# Side-chain swaps in a minibinder against a putative arsenate reductase

The target is a putative arsenate reductase from Prochlorococcus.

Target sequence: MKKVIFYSYPKCSTCRKASKWLDQNNINYKFIDIVKEPPSKKFLEIALIQFSFDIKKIFNTRGKSFKLIDFDIFDLTKKKIIELLSNDGKLIKRPFLIINESELILGFNESEYAANFK

Starting binder: NLEEEMKGNSEEEKRIFKAIVMVQKMMPKLKPEEFEKFVEKMAKKYGFSERQKRNQLLIYDTKRDLAKGGMSEETLRNIVRKSPPYALKQR

Predicted starting complex, target first:
Amino acid sequence: MKKVIFYSYPKCSTCRKASKWLDQNNINYKFIDIVKEPPSKKFLEIALIQFSFDIKKIFNTRGKSFKLIDFDIFDLTKKKIIELLSNDGKLIKRPFLIINESELILGFNESEYAANFK
Amino acid sequence: NLEEEMKGNSEEEKRIFKAIVMVQKMMPKLKPEEFEKFVEKMAKKYGFSERQKRNQLLIYDTKRDLAKGGMSEETLRNIVRKSPPYALKQR
Repeated sequence: MKKVIFYSYPKCSTCRKASKWLDQNNINYKFIDIVKEPPSKKFLEIALIQFSFDIKKIFNTRGKSFKLIDFDIFDLTKKKIIELLSNDGKLIKRPFLIINESELILGFNESEYAANFK
Repeated sequence: NLEEEMKGNSEEEKRIFKAIVMVQKMMPKLKPEEFEKFVEKMAKKYGFSERQKRNQLLIYDTKRDLAKGGMSEETLRNIVRKSPPYALKQR
């Protein structure tokens, strides 16, 4: 049985699509509000290496929190990137679904979810 | 299949991508100082941007951090296989 942690934000339409898919497919998961309790350093590090430090794929670039950041984020140390994301979950792209504490699906794509659960 | 994944990319981009794959394959085999020198060598040979070079050093450091936390090499390898080097996503 897979351990599924679903970091999401209730007002996010993509998150609702993802949770609907999980429910329809009888996937048990733990919901965590990504703003109130951002993913751990370990999970954020998994995201960073999975996307080869293409950090715009990890950041929620459409939100106000991102637009307030100086656009020199490519010059940030890993420590600072982790600090930013850990201190403001609004900056993290969602949904952030982690399976067995090591397999990350970022955003929602039905084929990608199906490949991991079916 | 690298050729199918790189369809639509320039020949220079394909060369850089293949070199980055080689750099990543060497990560578990090299100590930090050795890897740093290897990345410099590969960056000069294949023309990595400063961002591409820095990203490889950051990936190496982060893999070491996760390994210190108990993550197996097999798991680390599987994470990287899910998201090929970022050059593939700029087609």

All structures, and the effects of every sequence change, are inferred by computation rather than measured.

## Trial 1: R51->K and K89->R

Swapping R51->K and K89->R leaves predicted affinity essentially unchanged. Both keep a positive charge: binder K51 still rests against target F74, and R89 still meets the like charge of target K57. The starting binder remains the reference, the best design so far.

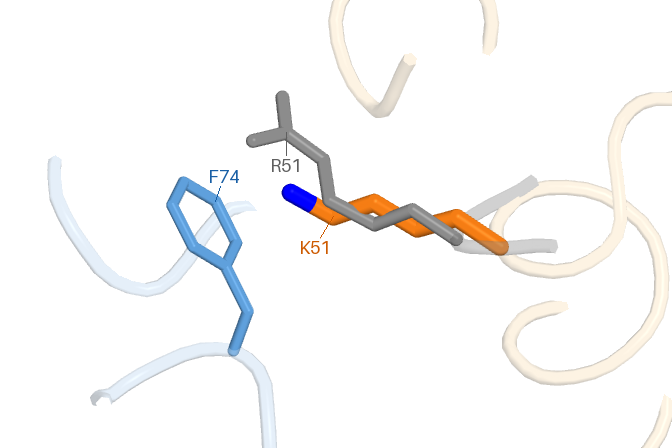
R51->K beside target F74, with the old side chain gray, the new one orange and target residues blue. Throughout, dashed lines are the polar contacts of just the one model drawn; the text counts only contacts that most of the models share.

## Trial 2: K63->M and S72->E

Together, K63->M and S72->E are predicted to boost binding and form the new reference. Their own contacts do not explain this: binder position 63 only grazes target I49, and loop position 72 makes no lasting contact. Elsewhere, binder N55 gains a hydrogen bond to target S52, and binder S83 one to the target's I49 backbone.

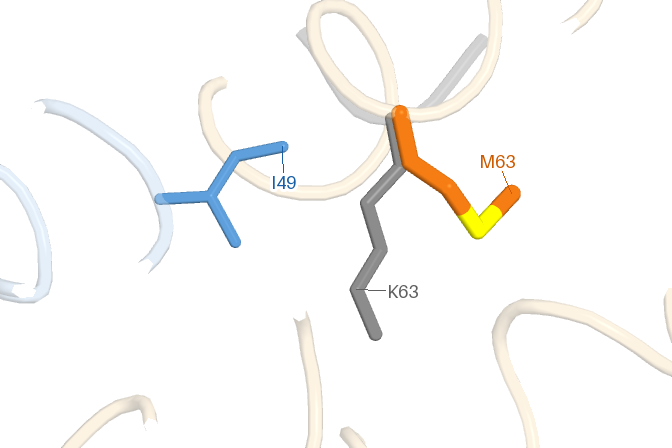
K63->M near target I49.

## Trial 3: R54->Y and K82->R

R54->Y with K82->R is predicted to be tolerated, without improving the reference. Neither residue at binder position 54 engages the target steadily. R82 keeps the contact with target Q50 and reaches E103 and the S102 backbone, but binder S83 loses a hydrogen bond to target S52.

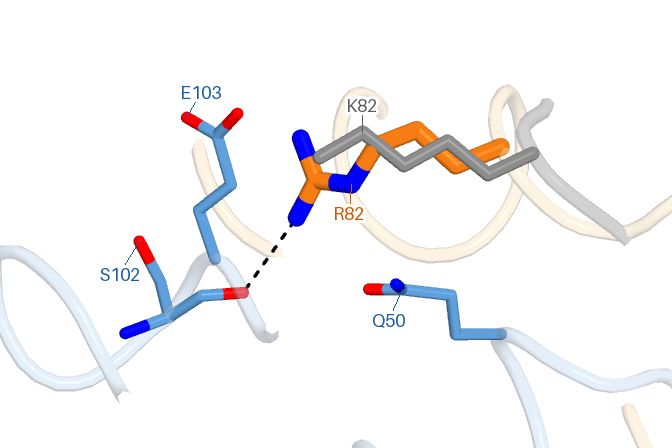
K82->R with target Q50, S102 and E103.

## Trial 4: R51->E and I59->V

With R51->E and I59->V, predicted binding is far weaker, and the reference stands. Binder E51 places a negative charge near target D72, while the shorter V59 keeps target I49 and S52 but loses F53. The binder shifts, breaking the salt bridge from its D61 to target K78. Charge repulsion may contribute.

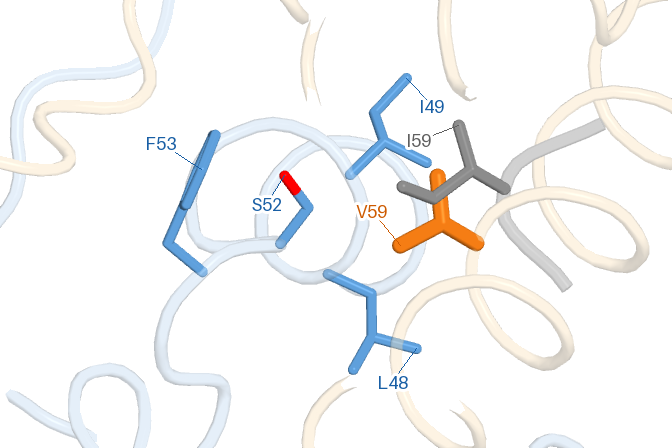
I59->V among target L48, I49, S52 and F53.

## Trial 5: I79->W and A87->K

The calculation strongly disfavors I79->W with A87->K, so neither is kept. On binder helix 5, the bulky W79 extends beyond target I46 and I49 to Q50, S102, E103 and L104, while K87 finds no steady partner. Binder D61 again loses target K78, so the broader contact may come at the expense of fit elsewhere.

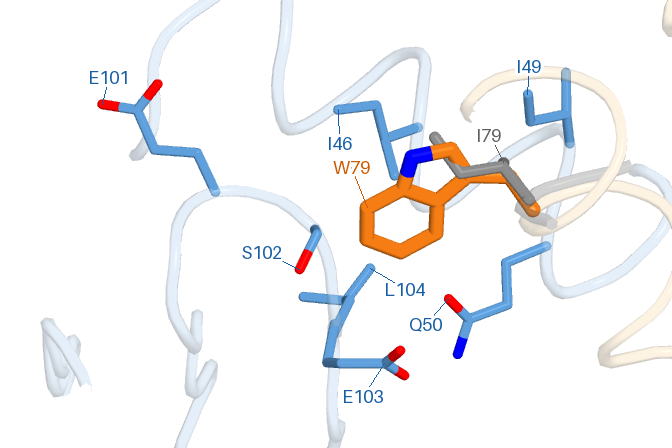
I79->W with target I46, I49, Q50 and E101 to L104.

## Trial 6: L58->K and D61->M

Predicted affinity barely moves with L58->K and D61->M, and the reference is retained. Binder K58 lies against target F53 as leucine did, plausibly through its hydrocarbon stem. M61 gives up the salt bridge to target K78, and binder T62 loses its hydrogen bond there, suggesting that these polar links are dispensable.

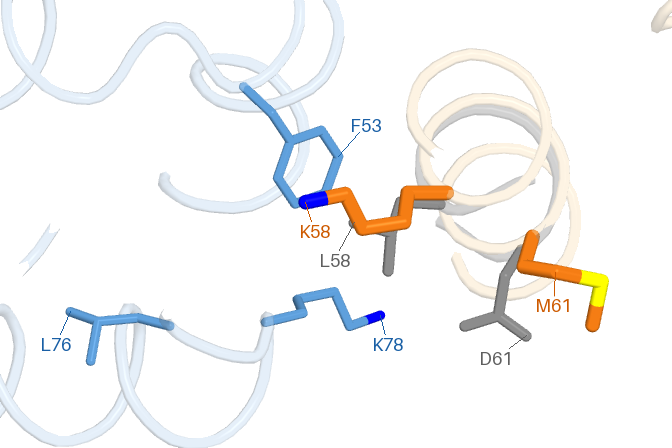
L58->K and D61->M with target F53, L76 and K78.

## Trial 7: R54->N and L58->I

R54->N and L58->I are predicted to be highly damaging and are dropped. Binder N54 merely brushes target F74, replacing an arginine without a steady partner. Binder I58 and its neighbor I59 both lose target F53. Isoleucine branches close to the backbone and may miss a ring that leucine and lysine reach.

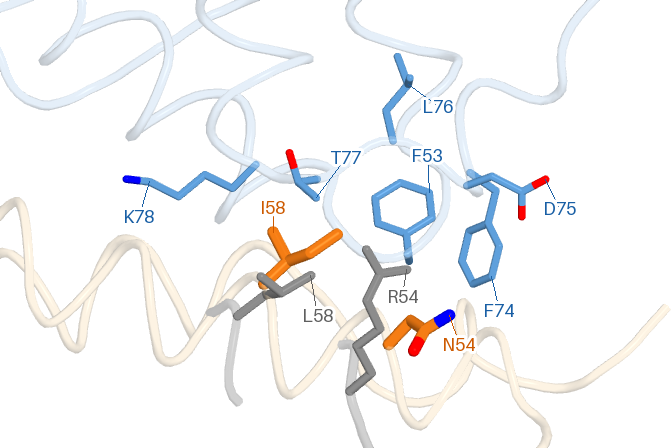
L58->I and R54->N with target F53 and F74 to K78.

## Trial 8: D61->Y and L66->E

Predicted affinity is much lower with D61->Y and L66->E, and the reference holds. No reliable binding arrangement emerges. In the reference, binder D61 pairs with target K78, and binder L66 covers target K42, E45 and I46. A glutamate near E45 could be repelled, although the bulky tyrosine may also matter.

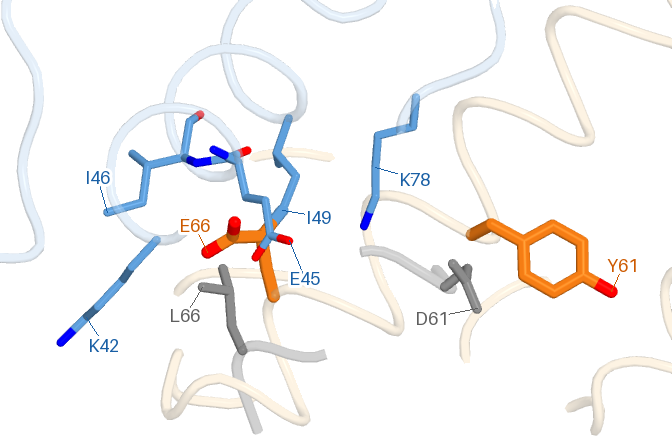
L66->E and D61->Y with target K42, E45, I46, I49 and K78.

## Trial 9: P28->F and A87->L

P28->F with A87->L is predicted to be advantageous and becomes the reference. Binder position 28, on helix 2, has no stable target contact either way. L87 settles against target S52, which alanine scarcely reached, while binder Y86 gains target F51 and binder N55 regains target F53. Closer packing is a plausible cause, though neither swap is tested alone.

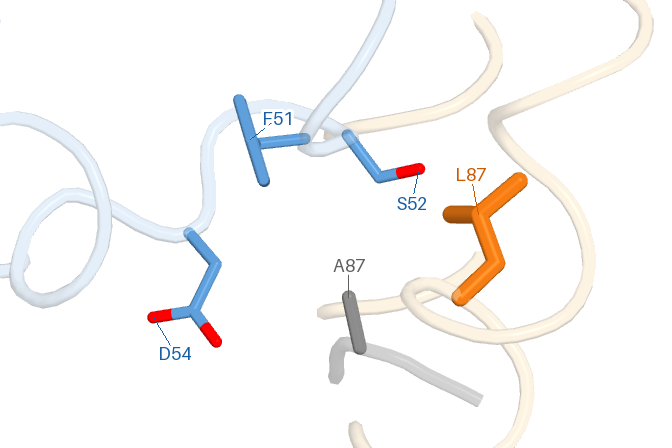
A87->L near target F51, S52 and D54.

## Trial 10: N55->S and I79->L

N55->S and I79->L are predicted to diminish binding and are not kept. Binder S55 preserves the hydrogen bond to the target's S52 backbone, and L79 still meets target I46 and I49. However, binder L58, I59 and T62 all lose target F53, suggesting that helix 4 sits less snugly.

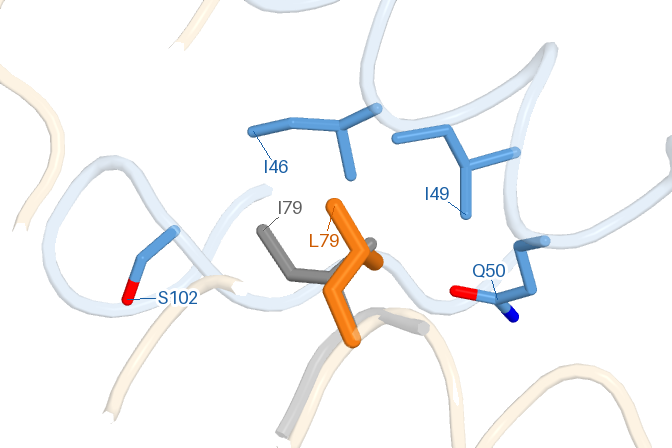
I79->L with target I46, I49, Q50 and S102.

## Trial 11: R51->F and T62->K

For R51->F with T62->K, predicted binding is much weaker, leaving the reference in place. The variant has no dependable placement on the target. Binder R51 had touched target F74, while binder T62 had nestled among target E45, I49, F53 and K78. A long, positive lysine could crowd that site and repel K78, but its effect is not isolated.

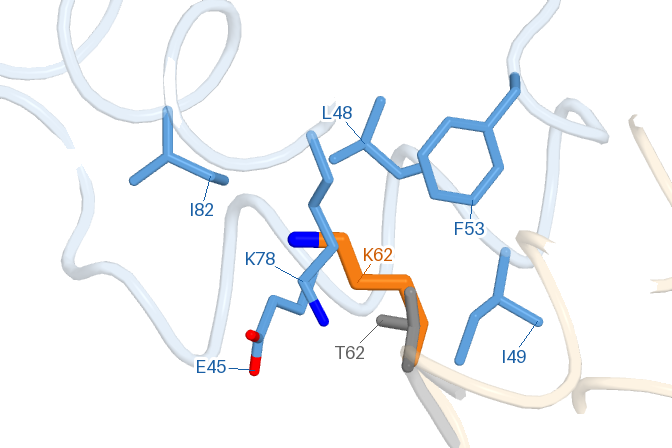
T62->K, with the variant laid onto the reference pose, among target E45, L48, I49, F53, K78 and I82.

## Trial 12: R51->E and L87->Y

The pair R51->E and L87->Y is disfavored by the calculation and discarded. Binder position 51 loses target F74, and the larger Y87 fails to keep leucine's contact with target S52. Both trials containing E51 have lower predicted affinity, which casts suspicion on an acid there.

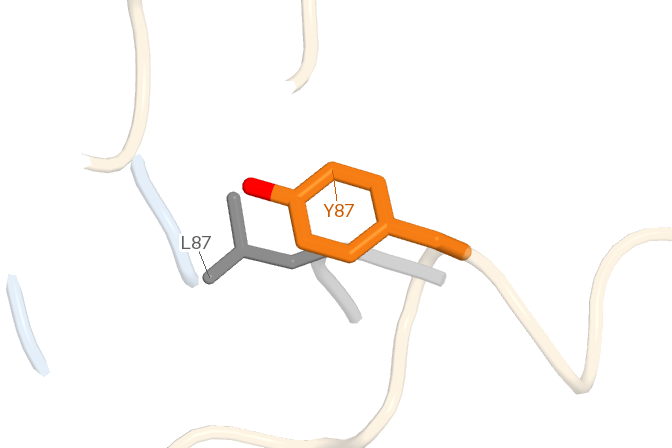
L87->Y, with the old binder laid onto the new pose and no target residue close enough to draw.

## Trial 13: R51->K and I79->L

R51->K with I79->L makes little difference to predicted binding, so the reference stays. Binder K51 loses target F74, apparently an optional contact. L79 keeps target I46 and I49 and adds Q50. Its tolerance here points to N55->S as the likelier liability in trial 10.

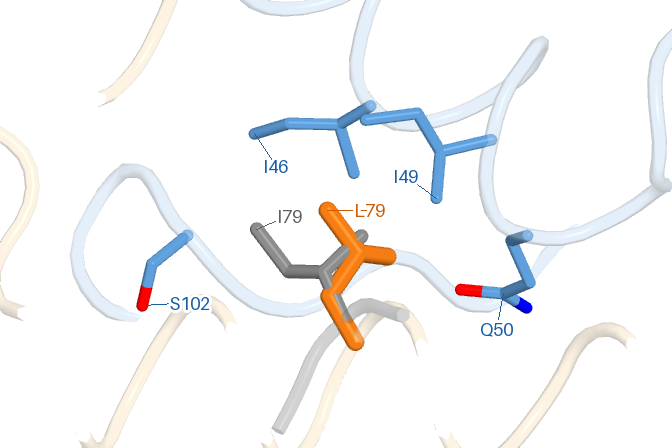
I79->L beside target I46, I49, Q50 and S102.

## Trial 14: L66->E and K82->Q

L66->E and K82->Q give far lower predicted affinity and are set aside. The calculation cannot place this binder with confidence. Its L66 had lain against target K42 and E45, and its K82 against target Q50. The resemblance to trial 8 implicates the shared glutamate, which replaces a hydrophobic contact with a charge near E45.

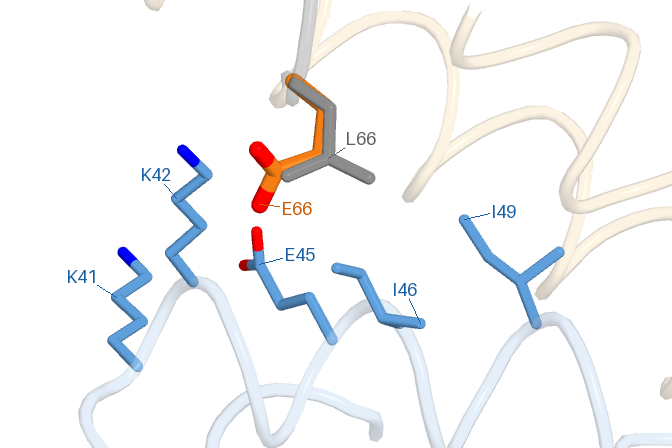
L66->E with target K41, K42, E45, I46 and I49.

## Trial 15: I59->V and L87->I

I59->V and L87->I are predicted to be tolerated but do not displace the reference. Binder V59 retains target I49, S52 and F53, and I87 retains target S52. Valine can therefore serve in this background, making R51->E the stronger suspect in trial 4.

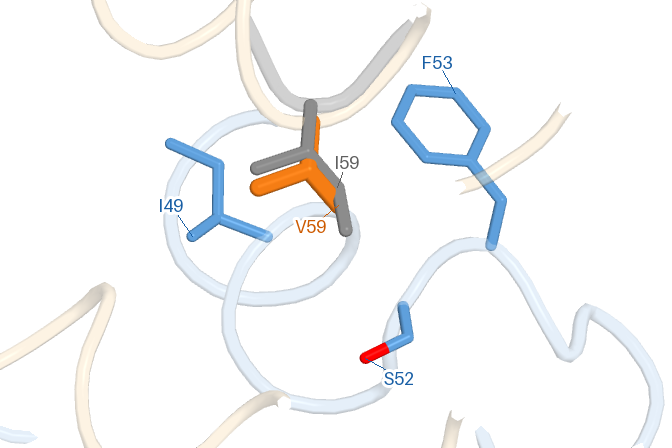
I59->V with target I49, S52 and F53.

## Trial 16: M63->E and L87->I

Predicted affinity stays about level with M63->E and L87->I, as the reference is kept. Binder E63 only skims target I49, as methionine did, which may explain why a charge is accepted there. Binder I87 again rests on target S52.

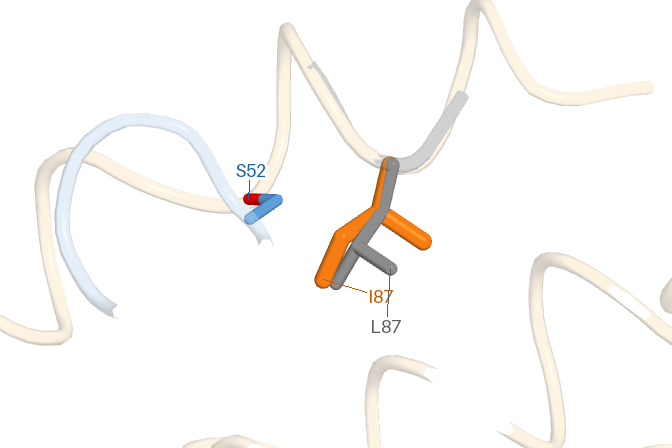
L87->I beside target S52.

## The final design

The best design is the reference from trial 9, carrying P28->F, K63->M, S72->E and A87->L. Its predicted binding is far stronger than the starting binder's, and its interface is modelled with confidence.

Final binder: NLEEEMKGNSEEEKRIFKAIVMVQKMMFKLKPEEFEKFVEKMAKKYGFSERQKRNQLLIYDTMRDLAKGGMEEETLRNIVRKSPPYLLKQR

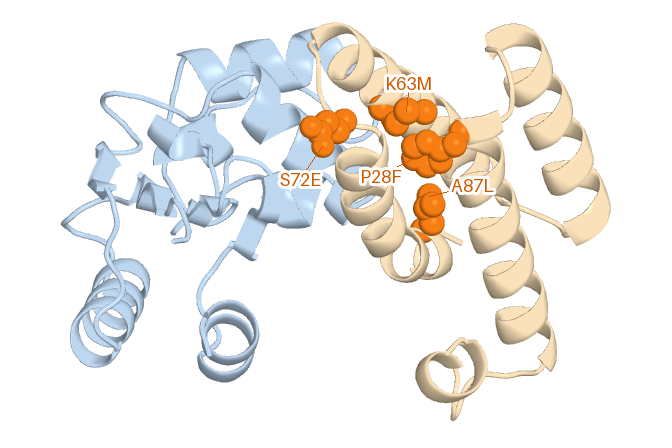
The final complex, with the target pale blue, the binder pale orange and side chains differing from the start as orange spheres.

## What the target wants from a binder

The predictions favor covering target I46, I49, S52 and F53 with mostly aliphatic side chains from binder helices 4 and 5. On the binder, this means leucine or lysine at 58, isoleucine or valine at 59, and isoleucine or leucine at 79 and 87. They also favor keeping binder N55, which hydrogen-bonds to the target's S52 backbone, the compact T62 between target E45, I49, F53 and K78, and L66 against target K42 and E45.

Binder position 51 accepts arginine or lysine, and position 63 accepts methionine or glutamate. Binder D61 and D65 both pair with target K78, though the D61 bridge appears optional.

The predictions argue most consistently against glutamate at binder positions 66 and 51. S55, I58, K62, W79, and lysine or tyrosine at 87 also appear in disfavored binders, although each is tested only alongside another swap.